# Mutating a minibinder against a bacterial CBS domain-containing protein

The target was a CBS domain-containing protein from bacteria.

Target sequence: MPITEIANAPVVEVAPYATAEDAVRLMAHHHVGALVVTRENELVGMVTDRDITTAVVAEGRSLATTAVAEIMSPEPAFVRDHSGIMEVIQAMRRSKARRLPVVDEHLHPIAIVAADDLLLYLAKEIAYLGRAFSRGWEVERATKDAPG

Starting binder: MKYYGLTMQEAAKILLADPNVSDDDKNYAAEIAVAEKKGEMSKLSPKMKRKAIELGKLAQEIKDNQ

Modelled complex:
């Protein structure tokens, strides 16, 4: 299964020269907690609401005058649109990131995959497996629990 | 290091304030200025180093016309 079926698309982009205030407004308008930072349609960074909170707000810096380039995670780890779930999990572990950009064959960002999306997908797969064998489980539990 | 008499941080301030400078040049300027502030100019790609020279020249020309 390609990761694009799990990831959130379309991705919301922001320019490196944009302000942290611009980034916050984009996050609020699109109801997202992370943006990809692009230059000439190329992925150059990633910025999250946590990054802004910790690097700008908590530090007493101005949202209006702090550029996204100053606070972004530059050259972020990413995964390809054809990546499988295990490859994505391994990339998240290596990068210690809870979100990764998903790129197409031209390295243009098209989506963001989050650890929560993966957890939800895997939980659904576990539930489907459980339902597939639930009749067997129900018979086994009834036999064990029944006296006699 | 200076580019036509300007640091990249100085050049970026000039370029970002000018409405006639392209968004692409503003983006490069912002990124290179961050690298300069962090002392990471040596880590820039050859393309980015060439861009720094071009942006320094553009910023100096804008400054001279003000």
């Amino acid at each position: 299964m390609p990761i694009t079926e799990i990831a959130n698309a379309p991705v919301v982009e922001v320019a490196p020269y944009a302000t942290a205030e611009d980034a916050v407004r984009l996050m609020a308008h699109h109801h997202v907690g992370a943006l990809v930072v692009t230059r000439e349609n190329e992925l150059v960074g990633m910025v999250t609401d946590r990054d802004i909170t910790t690097a700008v707000v908590a530090e007493g810096r101005s949202l209006a005058t702090t550029a996204v380039a100053e606070i972004m995670s530059p050259e972020p780890a990413f995964v390809r649109d054809h990546s499988g779930i295990m490859e994505v999990i391994q990339a998240m572990r290596r990068s210690k990131a809870r979100r990764l950009p998903v790129v197409d064959e031209h390295l243009h960002p098209i989506a963001i995959v989050a650890a929560d999306d993966l957890l939800l997908y895997l939980a659904k797969e576990i539930a489907y497996l459980g339902r597939a064998f639930s009749r067997g489980w129900e018979v086994e539990r009834a036999t064990k629990d029944a006296p006699g | 290091m200076k580019y036509y008499g300007l640091t990249m941080q100085e050049a970026a301030k000039i370029l970002l304030a000018d409405p006639n400078v392209s968004d692409d040049d503003k983006n490069y300027a912002a990124e290179i200025a961050v690298a300069e502030k962090k002392g990471e100019m040596s880590k820039l790609s050859p393309k980015m180093k060439r861009k720094a020279i071009e942006l320094g020249k553009l910023a100096q020309e804008i400054k001279d016309n003000q």

All structures and binding effects here were predicted rather than measured, and may be mistaken.

## Mutant 1

Mutating binder lysine 26 to glutamate and valine 34 to histidine made predicted binding much weaker, so the starting design remained the incumbent. Both positions lay in the binder's second helix, where Lys26 had rested against target Tyr17, and Val34 against target Ala69 and Glu70. The mutant could not be placed reliably on the target, and the effects of the two mutations could not be separated.

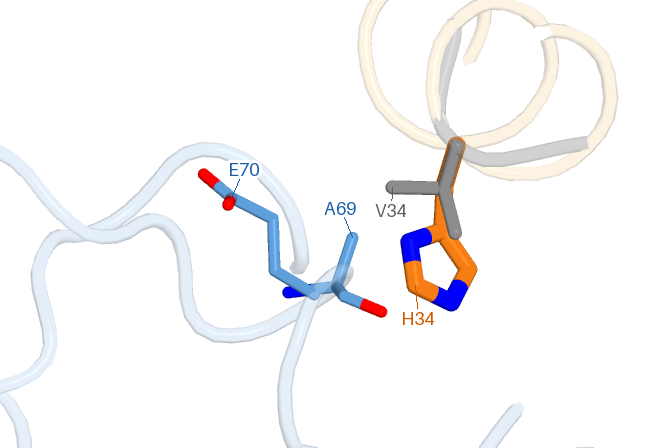
Valine 34 to histidine, overlaid on the earlier pose, with the old side chain gray, the new one orange, and target Ala69 and Glu70 blue. Each close-up shows one of several predicted models, with close polar atoms joined by dashes; the text follows the consensus of the predictions, so the two can differ.

## Mutant 2

With leucine 6 to isoleucine, alanine 12 to lysine and aspartate 24 to asparagine, predicted affinity increased, and this mutant became the incumbent. Lys12, in the binder's first helix, formed a salt bridge with target Glu70, where alanine had made no steady contact. Asn24 replaced a like-charge pairing with a hydrogen bond to target Glu40, although binder Tyr28 stopped packing against that residue. Loop position 6 had no lasting contact before or after. Either new interaction could have contributed to the gain.

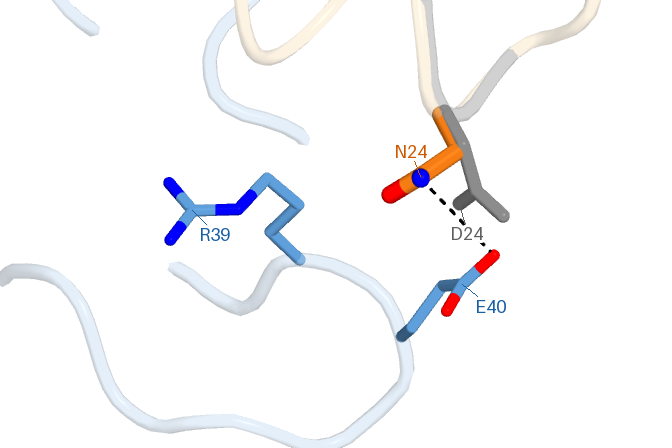
Aspartate 24 to asparagine, beside target Arg39 and Glu40.

## Mutant 3

The mutant combining aspartate 23 to glutamate, lysine 26 to tyrosine and tyrosine 28 to phenylalanine was expected to be a much weaker binder. In the incumbent, Asp23 and Lys26 both touched target Tyr17, with Asp23 also hydrogen bonding to it, while Tyr28 hydrogen bonded to target Arg39. Lengthening the acid and removing the hydroxyl may have disturbed both bonds, but no dependable complex emerged to show this.

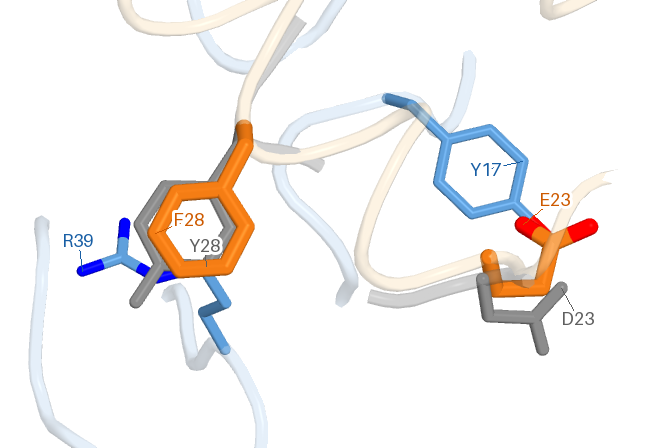
Aspartate 23 to glutamate and tyrosine 28 to phenylalanine, overlaid on the earlier pose near target Tyr17 and Arg39.

## Mutant 4

Glutamate 31 to tryptophan decreased predicted affinity sharply. Binder Glu31 had lain against target Pro16 and Arg39 and formed a salt bridge with the arginine. The mutant's position on the target was uncertain, but a bulky, neutral ring could not have kept that charge pair, a likely reason for the loss.

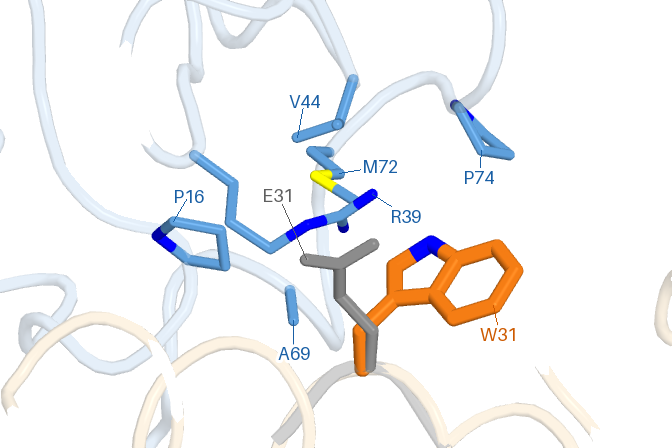
Glutamate 31 to tryptophan, overlaid on the earlier pose among target Pro16, Arg39, Val44 and Met72.

## Mutant 5

Asparagine 24 to aspartate, asparagine 27 to serine and valine 34 to glutamate together gave a design far inferior by the score. In the incumbent, Asn24 hydrogen bonded to target Glu40, Asn27 to the backbone of target Tyr17, and Val34 touched target Ala69 and Glu70. No clear binding arrangement remained. Repulsion between the new Glu34 and target Glu70 was one possible cause, though this mutant did not isolate it.

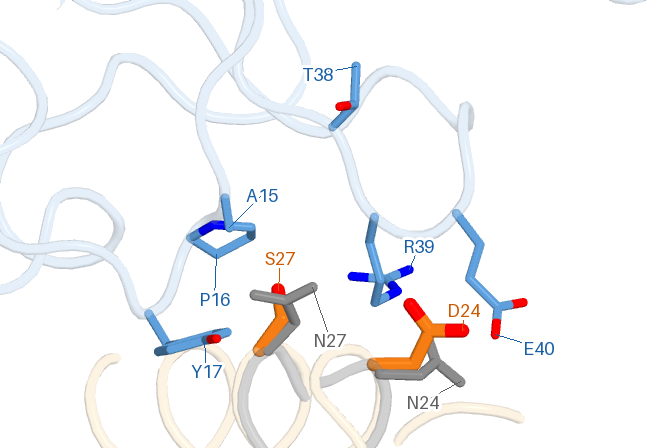
Asparagine 27 to serine and asparagine 24 to aspartate, overlaid on the earlier pose near target Pro16, Tyr17, Arg39 and Glu40.

## Mutant 6

After aspartate 23 to methionine, asparagine 24 to histidine and lysine 47 to leucine, predicted binding was much weaker. Binder Asp23 and Asn24 had made hydrogen bonds to target Tyr17 and Glu40, respectively, whereas Lys47, in the binder's third helix, had no steady contact. That pointed tentatively to the first two mutations, although the mutant's contacts could not be assigned.

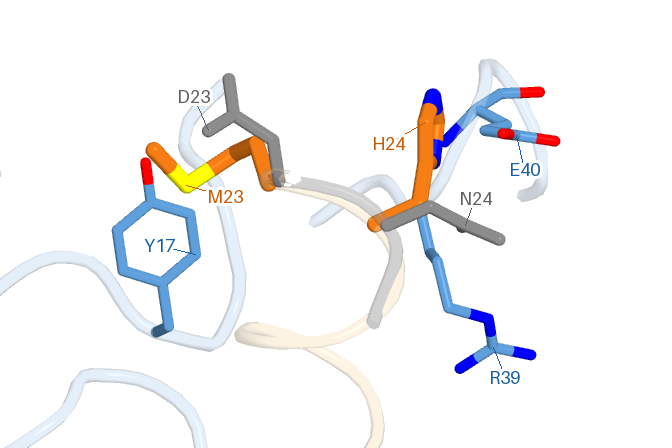
Asparagine 24 to histidine and aspartate 23 to methionine, overlaid on the earlier pose near target Tyr17, Arg39 and Glu40.

## Mutant 7

Valine 34 to phenylalanine brought a large decrease in predicted affinity. The compact valine had sat against helical Ala69 and Glu70 of the target, and its replacement left the binder without a trustworthy placement. Since both side chains are hydrophobic, size or shape seemed the likelier problem.

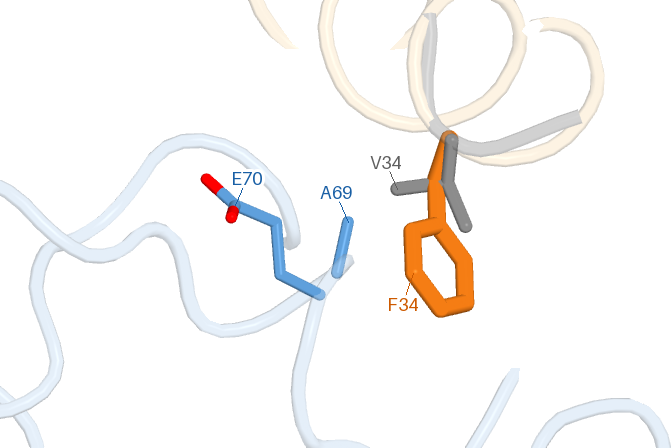
Valine 34 to phenylalanine, beside target Ala69 and Glu70.

## Mutant 8

Changing glutamate 31 to serine produced what was expected to be a far weaker binder. Serine lacked the length and charge with which glutamate had engaged target Pro16 and Arg39, and the complex was poorly defined. With both a small and a large neutral residue disfavored here, the salt bridge appeared important.

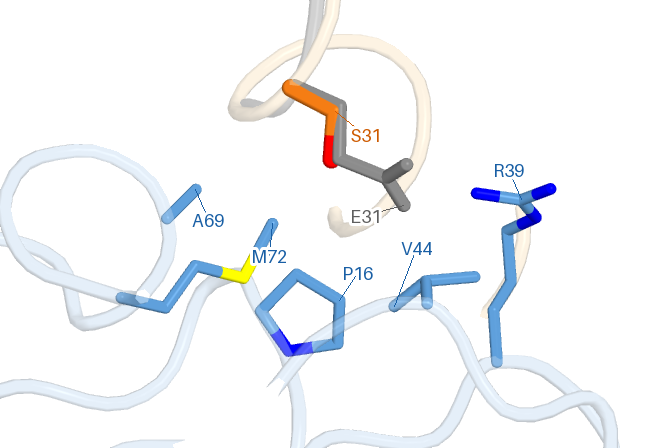
Glutamate 31 to serine, overlaid on the earlier pose among target Pro16, Arg39 and Val44.

## Mutant 9

Asparagine 27 to serine, this time alone, made predicted binding stronger and was carried forward. Ser27 still touched target Pro16 and Arg39 but gave up the contact and backbone hydrogen bond with target Tyr17. Binder Asn24 also lost its hydrogen bond to target Glu40. These losses did not explain the gain, though the smaller residue may have fitted more comfortably. The result suggested that serine alone was not behind the decline in mutant 5.

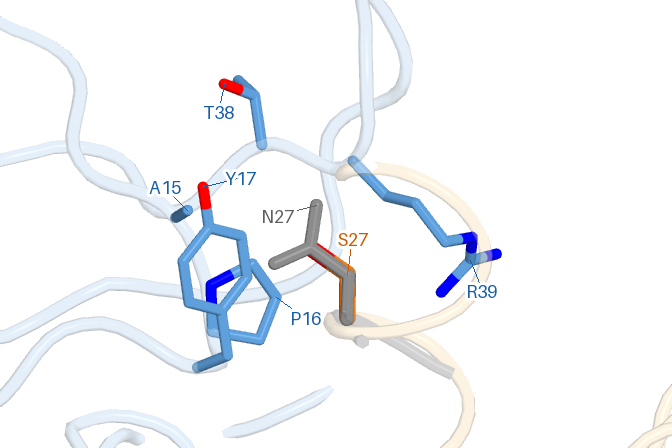
Asparagine 27 to serine, beside target Pro16, Tyr17 and Arg39.

## Mutant 10

Aspartate 23 to arginine, lysine 26 to methionine and alanine 30 to leucine greatly decreased predicted affinity. All three original side chains had nestled against target Tyr17, and Asp23 had supplied a hydrogen bond. The mutations may have dismantled or crowded this cradle around the ring, but the modelled complex was too uncertain to tell.

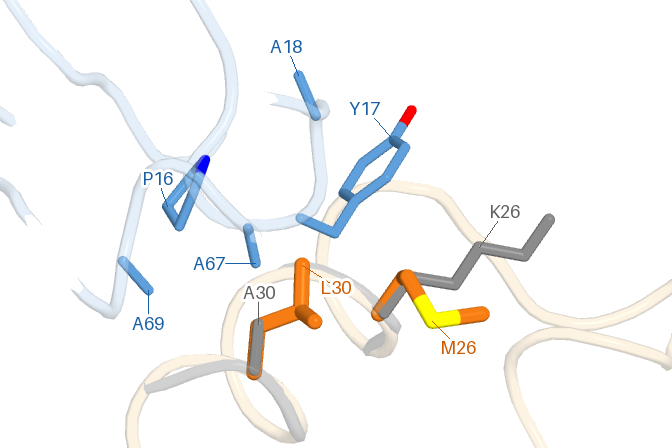
Alanine 30 to leucine and lysine 26 to methionine, overlaid on the earlier pose near target Pro16, Tyr17 and Ala67.

## Mutant 11

The tyrosine 28 to isoleucine mutant was far inferior to the incumbent by the score. Ile28 still contacted target Arg39 but could not make tyrosine's hydrogen bond to it, and binder Glu31 lost a contact with target Val44. Hydrophobic contact alone seemed a poor substitute for a long aromatic side chain with a polar tip.

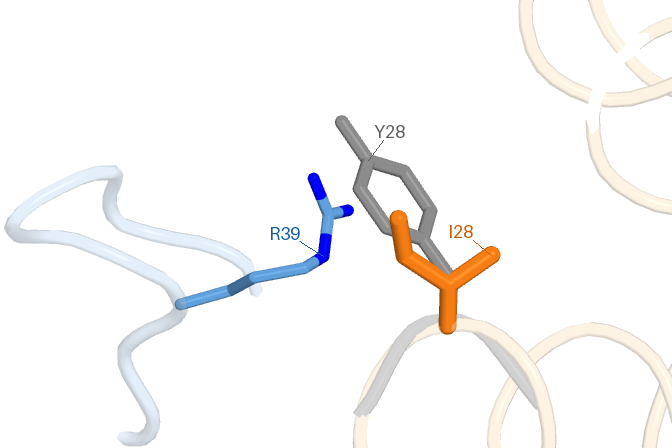
Tyrosine 28 to isoleucine, beside target Arg39.

## Mutant 12

Pairing asparagine 24 to aspartate with isoleucine 32 to leucine increased predicted affinity, and both mutations were kept. Where Asn24 had only touched target Glu40, Asp24 also hydrogen bonded to its backbone, despite their like charges. Binder Tyr28 gained packing and a hydrogen bond with the same glutamate, while binder Lys47 came near the positive charge of target Arg39.

Position 32 had no steady target contact in either form, but an indirect effect remained possible. Since mutant 2 had included the reverse change at position 24, any preference there may have depended on the surrounding residues.

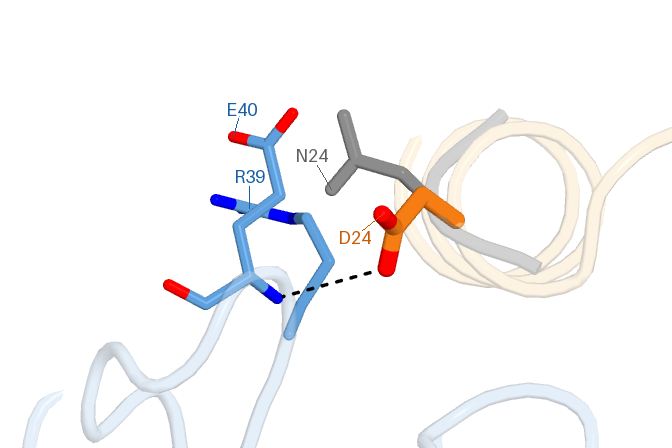
Asparagine 24 to aspartate, beside target Arg39 and Glu40.

## Mutant 13

With tyrosine 28 to histidine and lysine 47 to serine, predicted binding became much weaker. The incumbent's Tyr28 lay across target Arg39 and Glu40 and hydrogen bonded to the latter, which also formed a salt bridge with binder Lys47. The shorter replacements may have failed to reach this target loop, although no reliable structure was available to check.

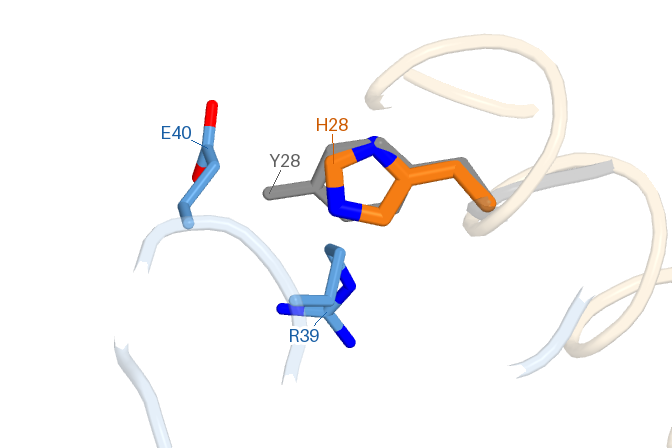
Tyrosine 28 to histidine, overlaid on the earlier pose near target Arg39 and Glu40.

## Mutant 14

A mutant carrying lysine 12 to asparagine, glutamate 31 to serine and lysine 47 to asparagine was expected to be a much weaker binder. The original residues had formed salt bridges with target Glu70, Arg39 and Glu40, respectively, and without them no convincing complex was found. Serine at position 31 had been very costly alone, so this said little about the lysines.

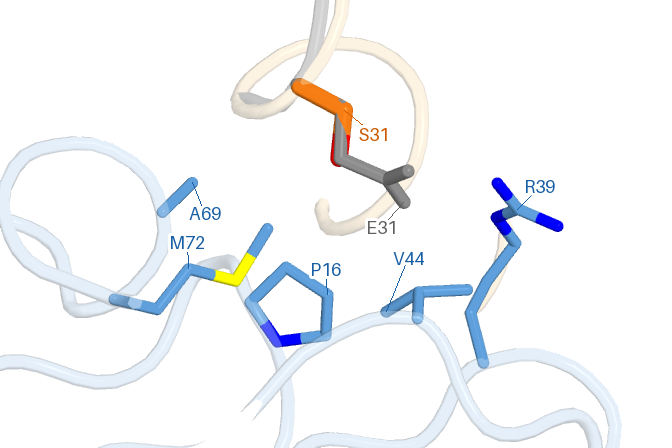
Glutamate 31 to serine, overlaid on the earlier pose near target Pro16, Arg39 and Val44.

## Mutant 15

Lysine 47 to arginine left predicted affinity about the same, and the incumbent was retained. Arg47 kept the salt bridge to target Glu40 and added one to target Glu42, while staying close to the like charge of target Arg39. The extra bridge brought no evident benefit, perhaps because water competes for surface charges.

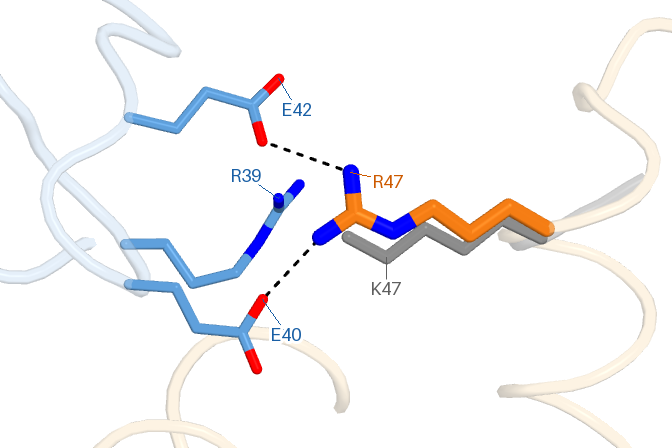
Lysine 47 to arginine, beside target Arg39, Glu40 and Glu42.

## Mutant 16

Glutamate 31 to tryptophan, now in the newer incumbent, again made predicted binding far weaker. Glutamate had still been touching target Pro16 and pairing with target Arg39, and the mutant had no well-defined binding mode. The intervening mutations had apparently not eased the dependence on this residue.

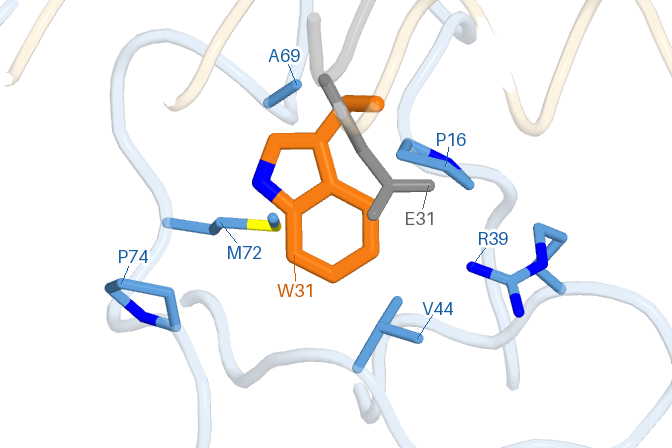
Glutamate 31 to tryptophan, among target Pro16, Arg39, Val44 and Met72.

## What the predictions favored

The best design was mutant 12, expected to be a much stronger binder than the start. It carried leucine 6 to isoleucine, alanine 12 to lysine, asparagine 27 to serine and isoleucine 32 to leucine, with position 24 back at its original aspartate.

Final binder: MKYYGITMQEAKKILLADPNVSDDDKSYAAELAVAEKKGEMSKLSPKMKRKAIELGKLAQEIKDNQ

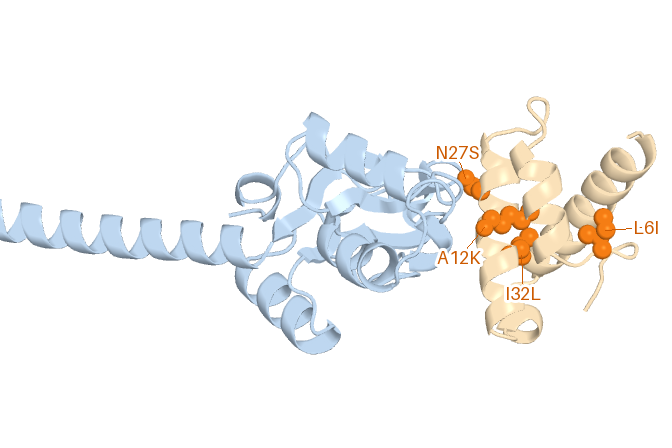
The whole final complex, with the target pale blue, the binder pale orange, and side chains that differ from the start as orange spheres.

The predictions favored an interface carried by the binder's second helix. Its Asp23, Lys26 and small Ala30, joined by Leu16 from the first helix, surrounded target Tyr17. Single mutations gave the clearest preferences: a small serine at 27 against target Pro16 and Arg39, a hydrogen-bonding tyrosine at 28 by target Arg39 and Glu40, a negatively charged glutamate at 31 for target Arg39, and a compact valine at 34 against target Ala69 and Glu70.

Binder Lys12 paired with target Glu70, and binder Asp24 and Lys47 engaged target Glu40, although their separate contributions were not established. Arginine served about equally well at 47. The predictions argued against removing the charge at 31, placing a bulky ring at 34, replacing the tyrosine at 28, or changing several residues around target Tyr17 at once.